Designing a minibinder against a universal stress protein

The target is a universal stress protein from Bacillota, with this sequence: MYKKILVPVDGSEQAAKAALQAAEIASAMGAEITLFHVVVPLTVIDTPSDIKELFMRENQQQGQRILEQARKRIDSYNLTVKTETASGHQAHEICKKAKDNNYDLVVIGSRGLGEIKSFLMGSVSKQVVQHADCPVLIVR

The starting minibinder has this sequence: QKFSPEEIKEAIYKILMEIMKQAEEAEEEYDDDDDDDDDPELLEEILEILNNQIRVLRRLLKKFQ

Here is the predicted structure of the unmutated complex.
Amino acid sequence: MYKKILVPVDGSEQAAKAALQAAEIASAMGAEITLFHVVVPLTVIDTPSDIKELFMRENQQQGQRILEQARKRIDSYNLTVKTETASGHQAHEICKKAKDNNYDLVVIGSRGLGEIKSFLMGSVSKQVVQHADCPVLIVR
Amino acid sequence: QKFSPEEIKEAIYKILMEIMKQAEEAEEEYDDDDDDDDDPELLEEILEILNNQIRVLRRLLKKFQ
């Protein structure tokens, strides 16, 4: 049964819904949760290194705020909750984290009704479903 | 080589404007080209990456205001 649940978060409402659904599951099964945020590096190649460092630092600080907000949403469940970050391509880092650290389930929000019609998922969730080595729960 | 705060703000602003231009150009190419292989999933992925960078750069600029 599920013991370790990975919950990617990006500050969106759908990520918040995914965290809540994951907390319900974790509470029922005695699982632990890792809230996981991927920071995307600056892609402008000719950027001076000082500016790249400033960008990464701000990006990491924003990621910590996103993780803290997600943690607060599930505090009432009294679960074992970790928060972690990675840097890189979002779907790749999510799948790598799930595999390398033996997660049993990924719970991730779909890109939803406001931006894409209800029959379409966002690019990150589609890629995670396609490439993850464990079950993936998509939360609408 | 160290930069003054004004030079840092200018560099951040130029990078922000470049990324915003790339996002606008990506959307325009998608809309204007009816006979090409339109991949809305690829456009969405590109825009997500660019918009993430824009959000971080705007936050940085506010810190230097």

All structures and binding outcomes described here are computed, not measured.

Where I15Y/E48Y is made in the first round, the binder's predicted affinity drops. In the starting design, Ile15 of the first helix lies against the target's Leu42, Val44, Thr47 and Ile51. Glu48, on the second helix, forms a salt bridge with the target's Arg111 and a hydrogen bond with its Ser123. The variant cannot be placed reliably. A tyrosine ring may be too bulky at either site, and at 48 it also gives up the charge.

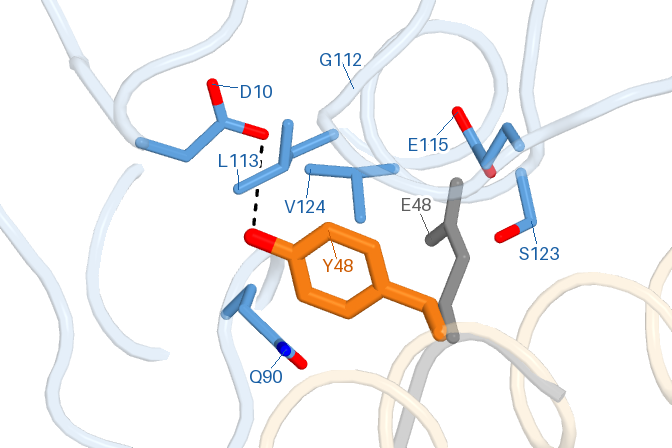
E48Y beside the target's Gln90, Glu115 and Ser123, with the old side chain gray, the new one orange and target residues blue. Throughout, dashed lines are the polar contacts of just the one model drawn; the text counts only contacts that most of the models share.

I8V/L60Q is a large predicted loss for binding. The binder's Ile8 touches the target's Ile51, while its Leu60 rests on the target's Leu54, Phe55 and Glu58. The variant's position is uncertain, but trimming one hydrophobic side chain and making another polar plausibly weakens the grip on this largely nonpolar helical face.

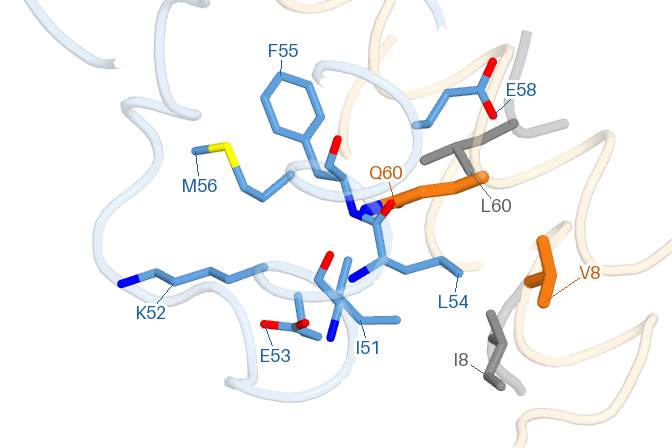
L60Q and I8V laid onto the earlier pose, near the target's Ile51, Leu54, Phe55 and Glu58.

When E41W/N52V is introduced, modelled binding holds steady. The binder's Glu41 only grazes the target's Lys126, whereas tryptophan lies against both Lys126 and Gln127. Valine at 52 meets the target's Val40, just as asparagine does. Elsewhere, the binder's Arg59 reaches the target's Gln62, but its Glu48 loses the hydrogen bond to Ser123. These shifts may cancel, and the starting design remains the parent, the best so far.

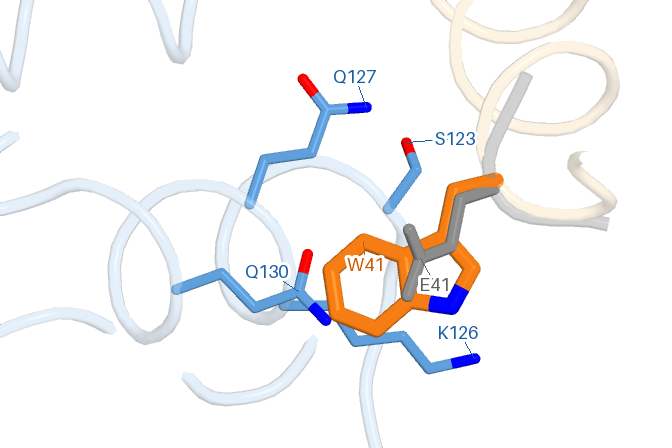
E41W near the target's Lys126 and Gln127, with the old binder laid onto the new pose.

According to the structural model, I15H/K63T sharply decreases binding to the target. Histidine puts a polar ring where the binder's Ile15 meets a mostly hydrophobic patch. Threonine at 63 lacks the charge and reach with which lysine forms a salt bridge to the target's Glu58 and a hydrogen bond to its Gln61. No dependable pose emerges, and either change could be responsible.

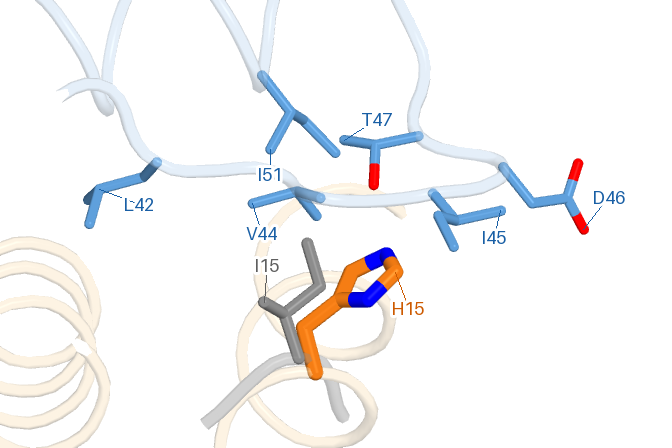
I15H among the target's Leu42, Val44, Thr47 and Ile51.

The Q53R/R55T substitutions greatly reduce predicted affinity. The binder's Gln53 fits against the target's Leu42, Thr43 and Phe55, and hydrogen-bonds to both the backbone and side chain of Thr43. Its Arg55 merely brushes the target's Gln62. Although the variant has no settled pose, a long, charged arginine seems poorly suited to the close polar fit at 53.

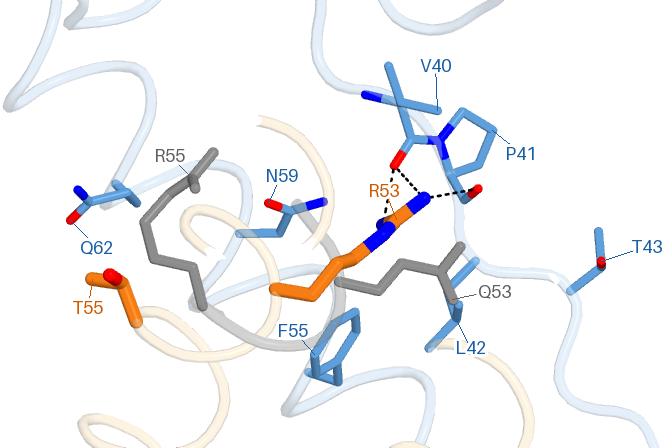
Q53R and R55T with the target's Leu42, Thr43, Phe55 and Gln62.

Where Q53N is made, the binder's computed affinity climbs. Asparagine keeps the amide but is one methylene shorter. It retains both hydrogen bonds to the target's Thr43, still touches Leu42 and Phe55, and adds a hydrogen bond to the backbone of Pro41. The shorter side chain appears to match this loop better. The binder's Arg55 and Arg59 also gain contact with the target's Leu113 and Gln62 respectively, while its Phe64 leaves Leu54. This variant becomes the parent.

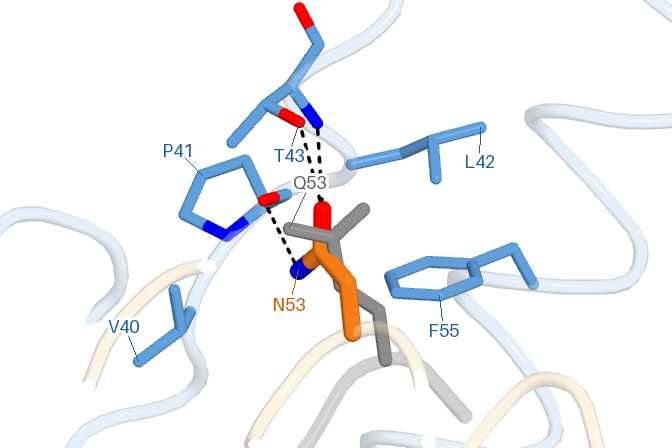
Q53N beside the target's Pro41, Leu42, Thr43 and Phe55.

I15A/E45M is a modelled loss for binding. In the new parent, Ile15 covers the target's Val44 and Thr47, which alanine scarcely reaches. At 45, glutamate lies against the target's His89, and methionine meets Gln127 instead. The binder's Glu18 and Leu57 pick up contacts with the target's Val44 and Leu42, but its Lys63 loses the hydrogen bond to Gln61. Thinner packing at 15 and the departure from His89 may both contribute.

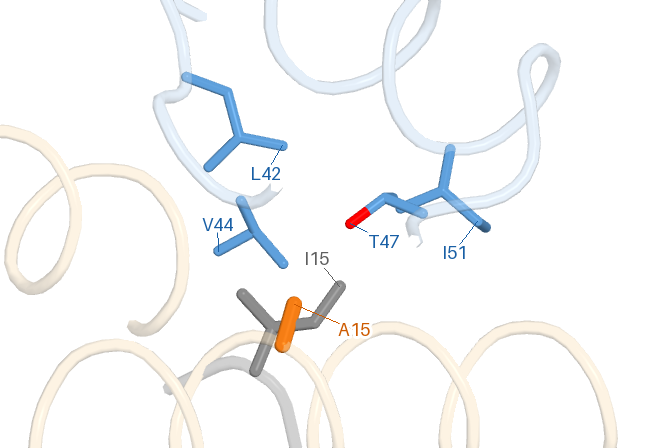
I15A facing the target's Leu42, Val44, Thr47 and Ile51.

When E45K/L57Q is introduced into the parent, predicted binding declines steeply. Lysine reverses the binder's charge beside the target's His89, and glutamine replaces a leucine that leans on the target's Phe55. The model finds no convincing placement. A polar amide is probably a poor substitute against that aromatic ring, though the charge reversal could matter as much.

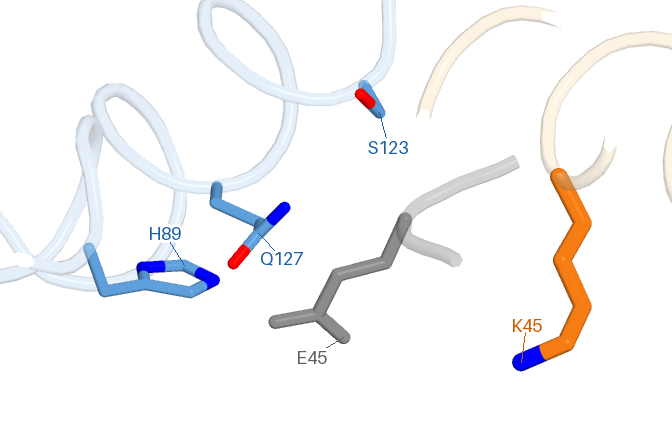
E45K laid onto the earlier pose, near the target's His89, Ser123 and Gln127.

According to the model, E41S/I49S decreases binding. The parent's Glu41 hydrogen-bonds to the target's Gln130, while serine makes no lasting contact. Its Ile49 lightly touches the target's Val40, Thr43 and His89, and serine skims only the first two. Since tryptophan at 41 was tolerated in an earlier pair, reach may count for more than charge there. Isoleucine may also support the helix better than serine does.

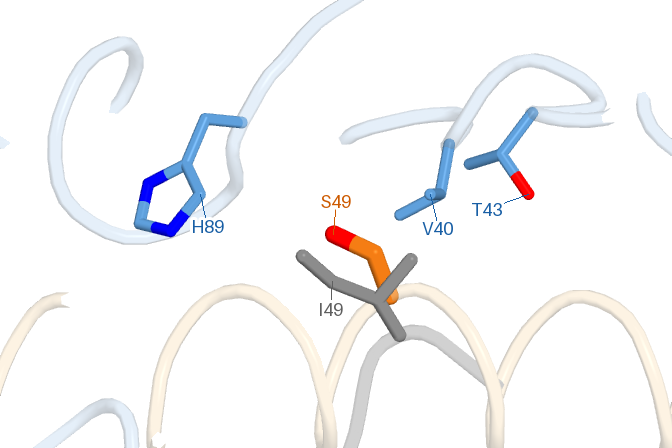
I49S near the target's Val40, Thr43 and His89.

The E45T/N53L substitutions strongly reduce computed affinity. Leucine is close to asparagine in size, but its side chain cannot make the hydrogen bonds of the binder's Asn53 to the target's Pro41 and Thr43. Threonine removes the acidic group beside the target's His89. With no reliable pose, the lost hydrogen bonds are a likely cause but an unproven one.

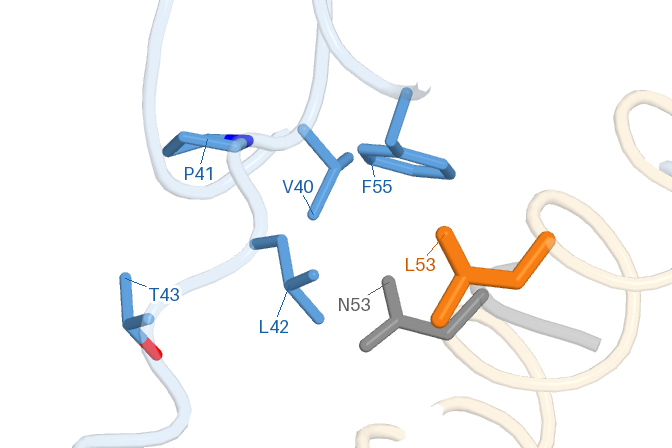
N53L beside the target's Pro41, Leu42, Thr43 and Phe55.

Where L50Q is made, the binder's predicted affinity falls a long way. Its Leu50 has only a glancing contact with the target's Thr43, and glutamine has no stable contact. The binder even gains interactions, from Glu18 to the target's Val44 and from Glu48 to the backbone of Ser123. The contacts do not explain so large a loss. Leu50 may help hold the binder's own helices together.

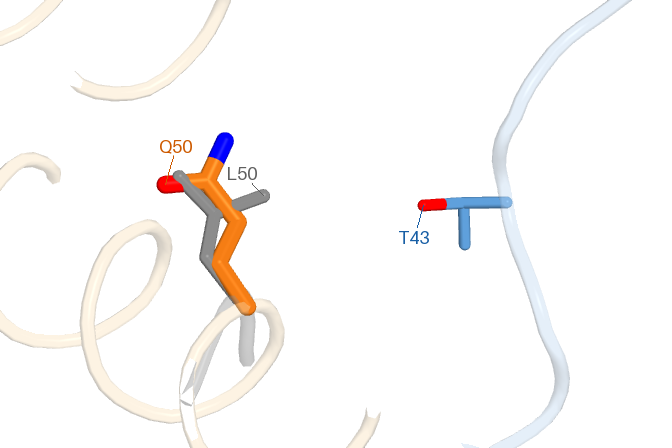
L50Q near the target's Thr43.

E48N/F64Y is a predicted gain for binding. In the parent, Glu48 sits close to the target's Glu115, pairing two negative charges. Neutral, compact asparagine removes that pairing and hydrogen-bonds to the target's Gln90. At 64, phenylalanine has no persistent contact and tyrosine just brushes the target's Leu54, while the binder's Leu60 loses contact with Phe55. Position 48 offers the clearer explanation, although neither change is tested alone. Both pass into the new parent.

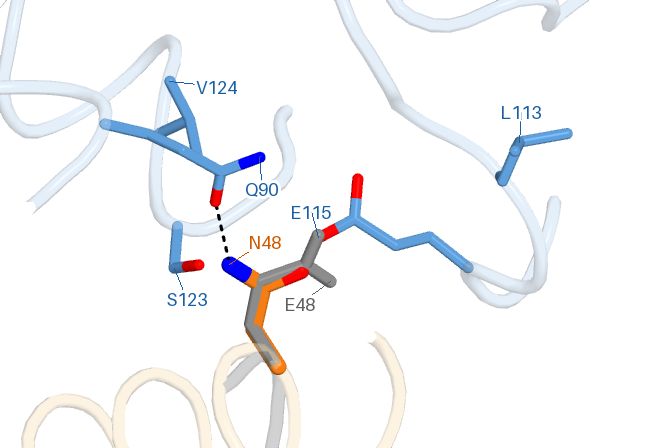
E48N among the target's Gln90, Leu113, Glu115 and Ser123.

When P40W/E45D is introduced, modelled binding improves. Neither proline nor tryptophan at binder position 40 keeps in touch with the target, so any effect there is probably indirect. The parent's Glu45 rests against the target's His89 and hydrogen-bonds to it. The shorter aspartate does the same and adds a hydrogen bond to Gln127. The binder also engages the target's loop more fully: Glu18 meets Val44, Gln22 hydrogen-bonds to Thr43, and Leu50 settles against Thr43. The pair shares the credit and is carried forward.

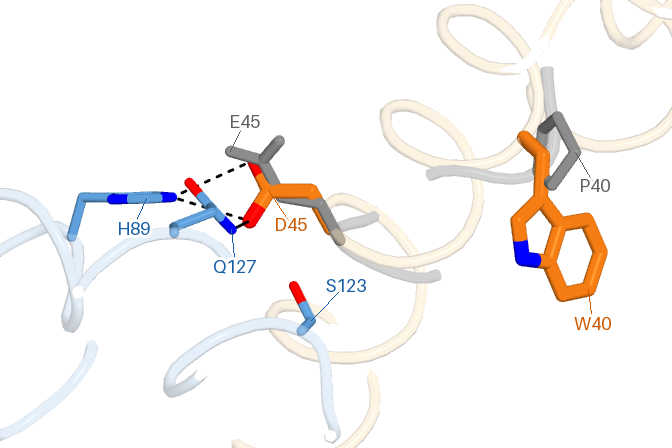
E45D and P40W, with the target's His89, Ser123 and Gln127.

According to the structural model, I15E/L60I decreases binding severely. Glutamate at 15 touches and hydrogen-bonds to the target's Thr47 but abandons Val44. Isoleucine at 60 meets the same target residues as the parent's leucine: Leu54, Phe55 and Glu58. The binder's Tyr64 gains contact with Leu54, but its Ile8 loses it, and its Gln22 and Leu50 both release Thr43. A charge in the hydrophobic patch is the likelier cause, though the branching of isoleucine could also disturb the helix.

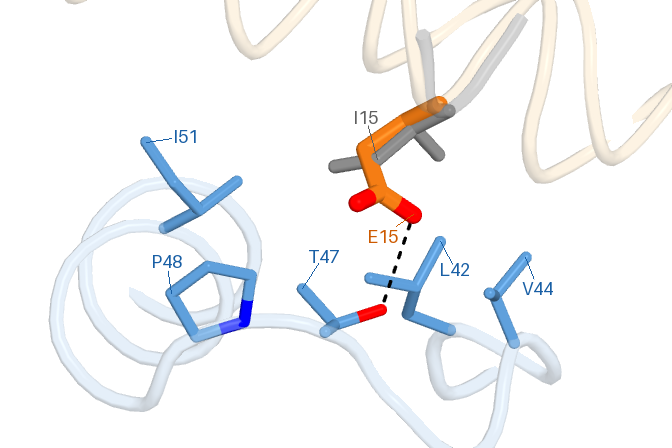
I15E facing the target's Leu42, Val44, Thr47 and Ile51.

The E18K/V56I substitutions are neutral with respect to predicted affinity. Lysine at 18 keeps glutamate's contact with the target's Val44 and adds a salt bridge to its Asp46. Isoleucine at 56 retains valine's contacts with the target's Phe55, Glu58 and Asn59, and extends to Gln62. The added contacts bring no evident benefit, so the parent stays.

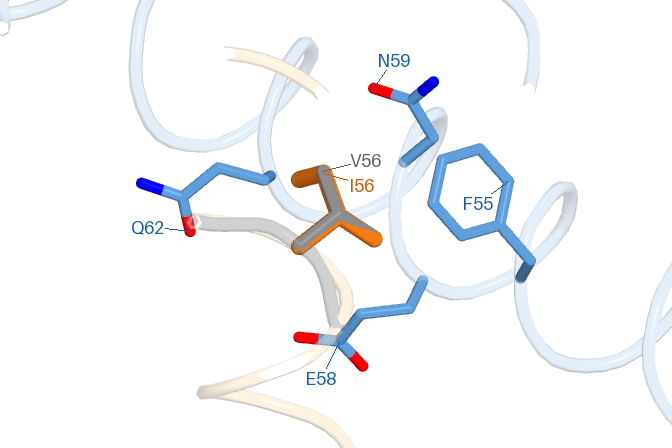
V56I against the target's Phe55, Glu58, Asn59 and Gln62.

Where E18K/E24Q is made, the binder's computed affinity is preserved. Lys18 again touches the target's Val44 and pairs with its Asp46, while neither side chain at binder position 24 holds a target contact. The salt bridge may be worth little because it competes with water. The parent is kept.

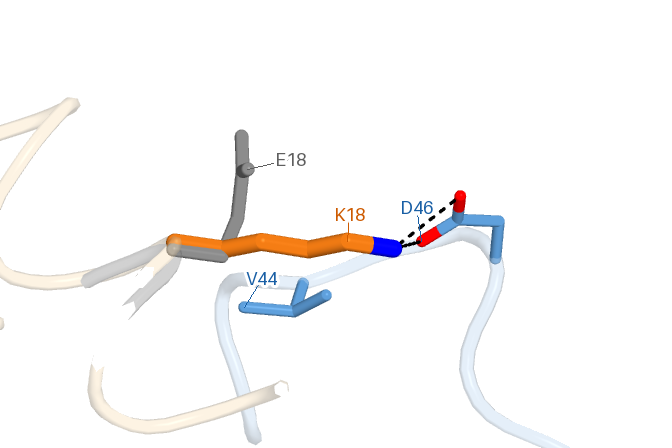
E18K beside the target's Val44 and Asp46.

The best design overall carries P40W/E45D/E48N/Q53N/F64Y. It is predicted to bind far better than the starting design, with a confidently modelled interface. Its sequence is: QKFSPEEIKEAIYKILMEIMKQAEEAEEEYDDDDDDDDDWELLEDILNILNNNIRVLRRLLKKYQ

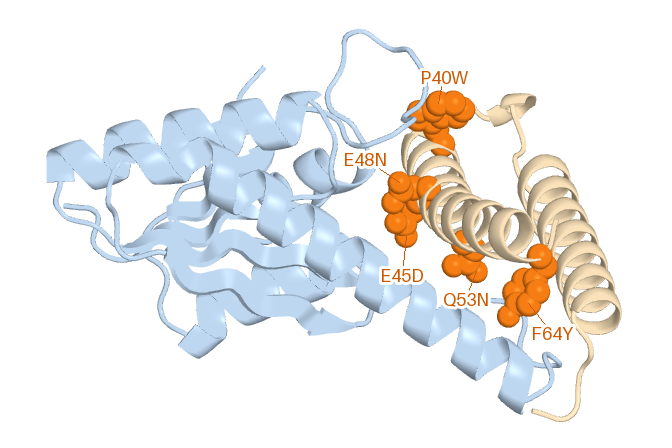
The final complex, with the target pale blue, the binder pale orange and side chains that differ from the start as orange spheres.

The predictions favor a binder that covers two nonpolar stretches of this target. The binder's Phe3, Ile8 and Ala11 gather around the target's Ile51, and its Val56, Leu57 and Leu60 around Phe55, while its Ile15 and Ile19 cover Val44 in the neighboring loop. Aliphatic side chains appear to suit positions 8, 15, 57 and 60. Every variant replacing one of them fares worse in the model, though always alongside a second change. Leucine is also favored over glutamine at 50, despite its modest contact.

At the polar sites, the predictions favor short side chains with well-placed hydrogen bonds. The best supported is the binder's Asn53, which binds the target's Pro41 and Thr43. With less certainty, aspartate suits 45, between the target's His89 and Gln127, and asparagine suits 48, beside its Gln90. The binder's Glu44 and Lys63 add salt bridges to the target's Lys126 and Glu58. The modelled results argue against polar or charged groups on the hydrophobic patches, a side chain at 53 that lacks the amide, and a negative charge close to the target's Glu115. Extra contacts from binder positions 18 and 56 bring no predicted gain.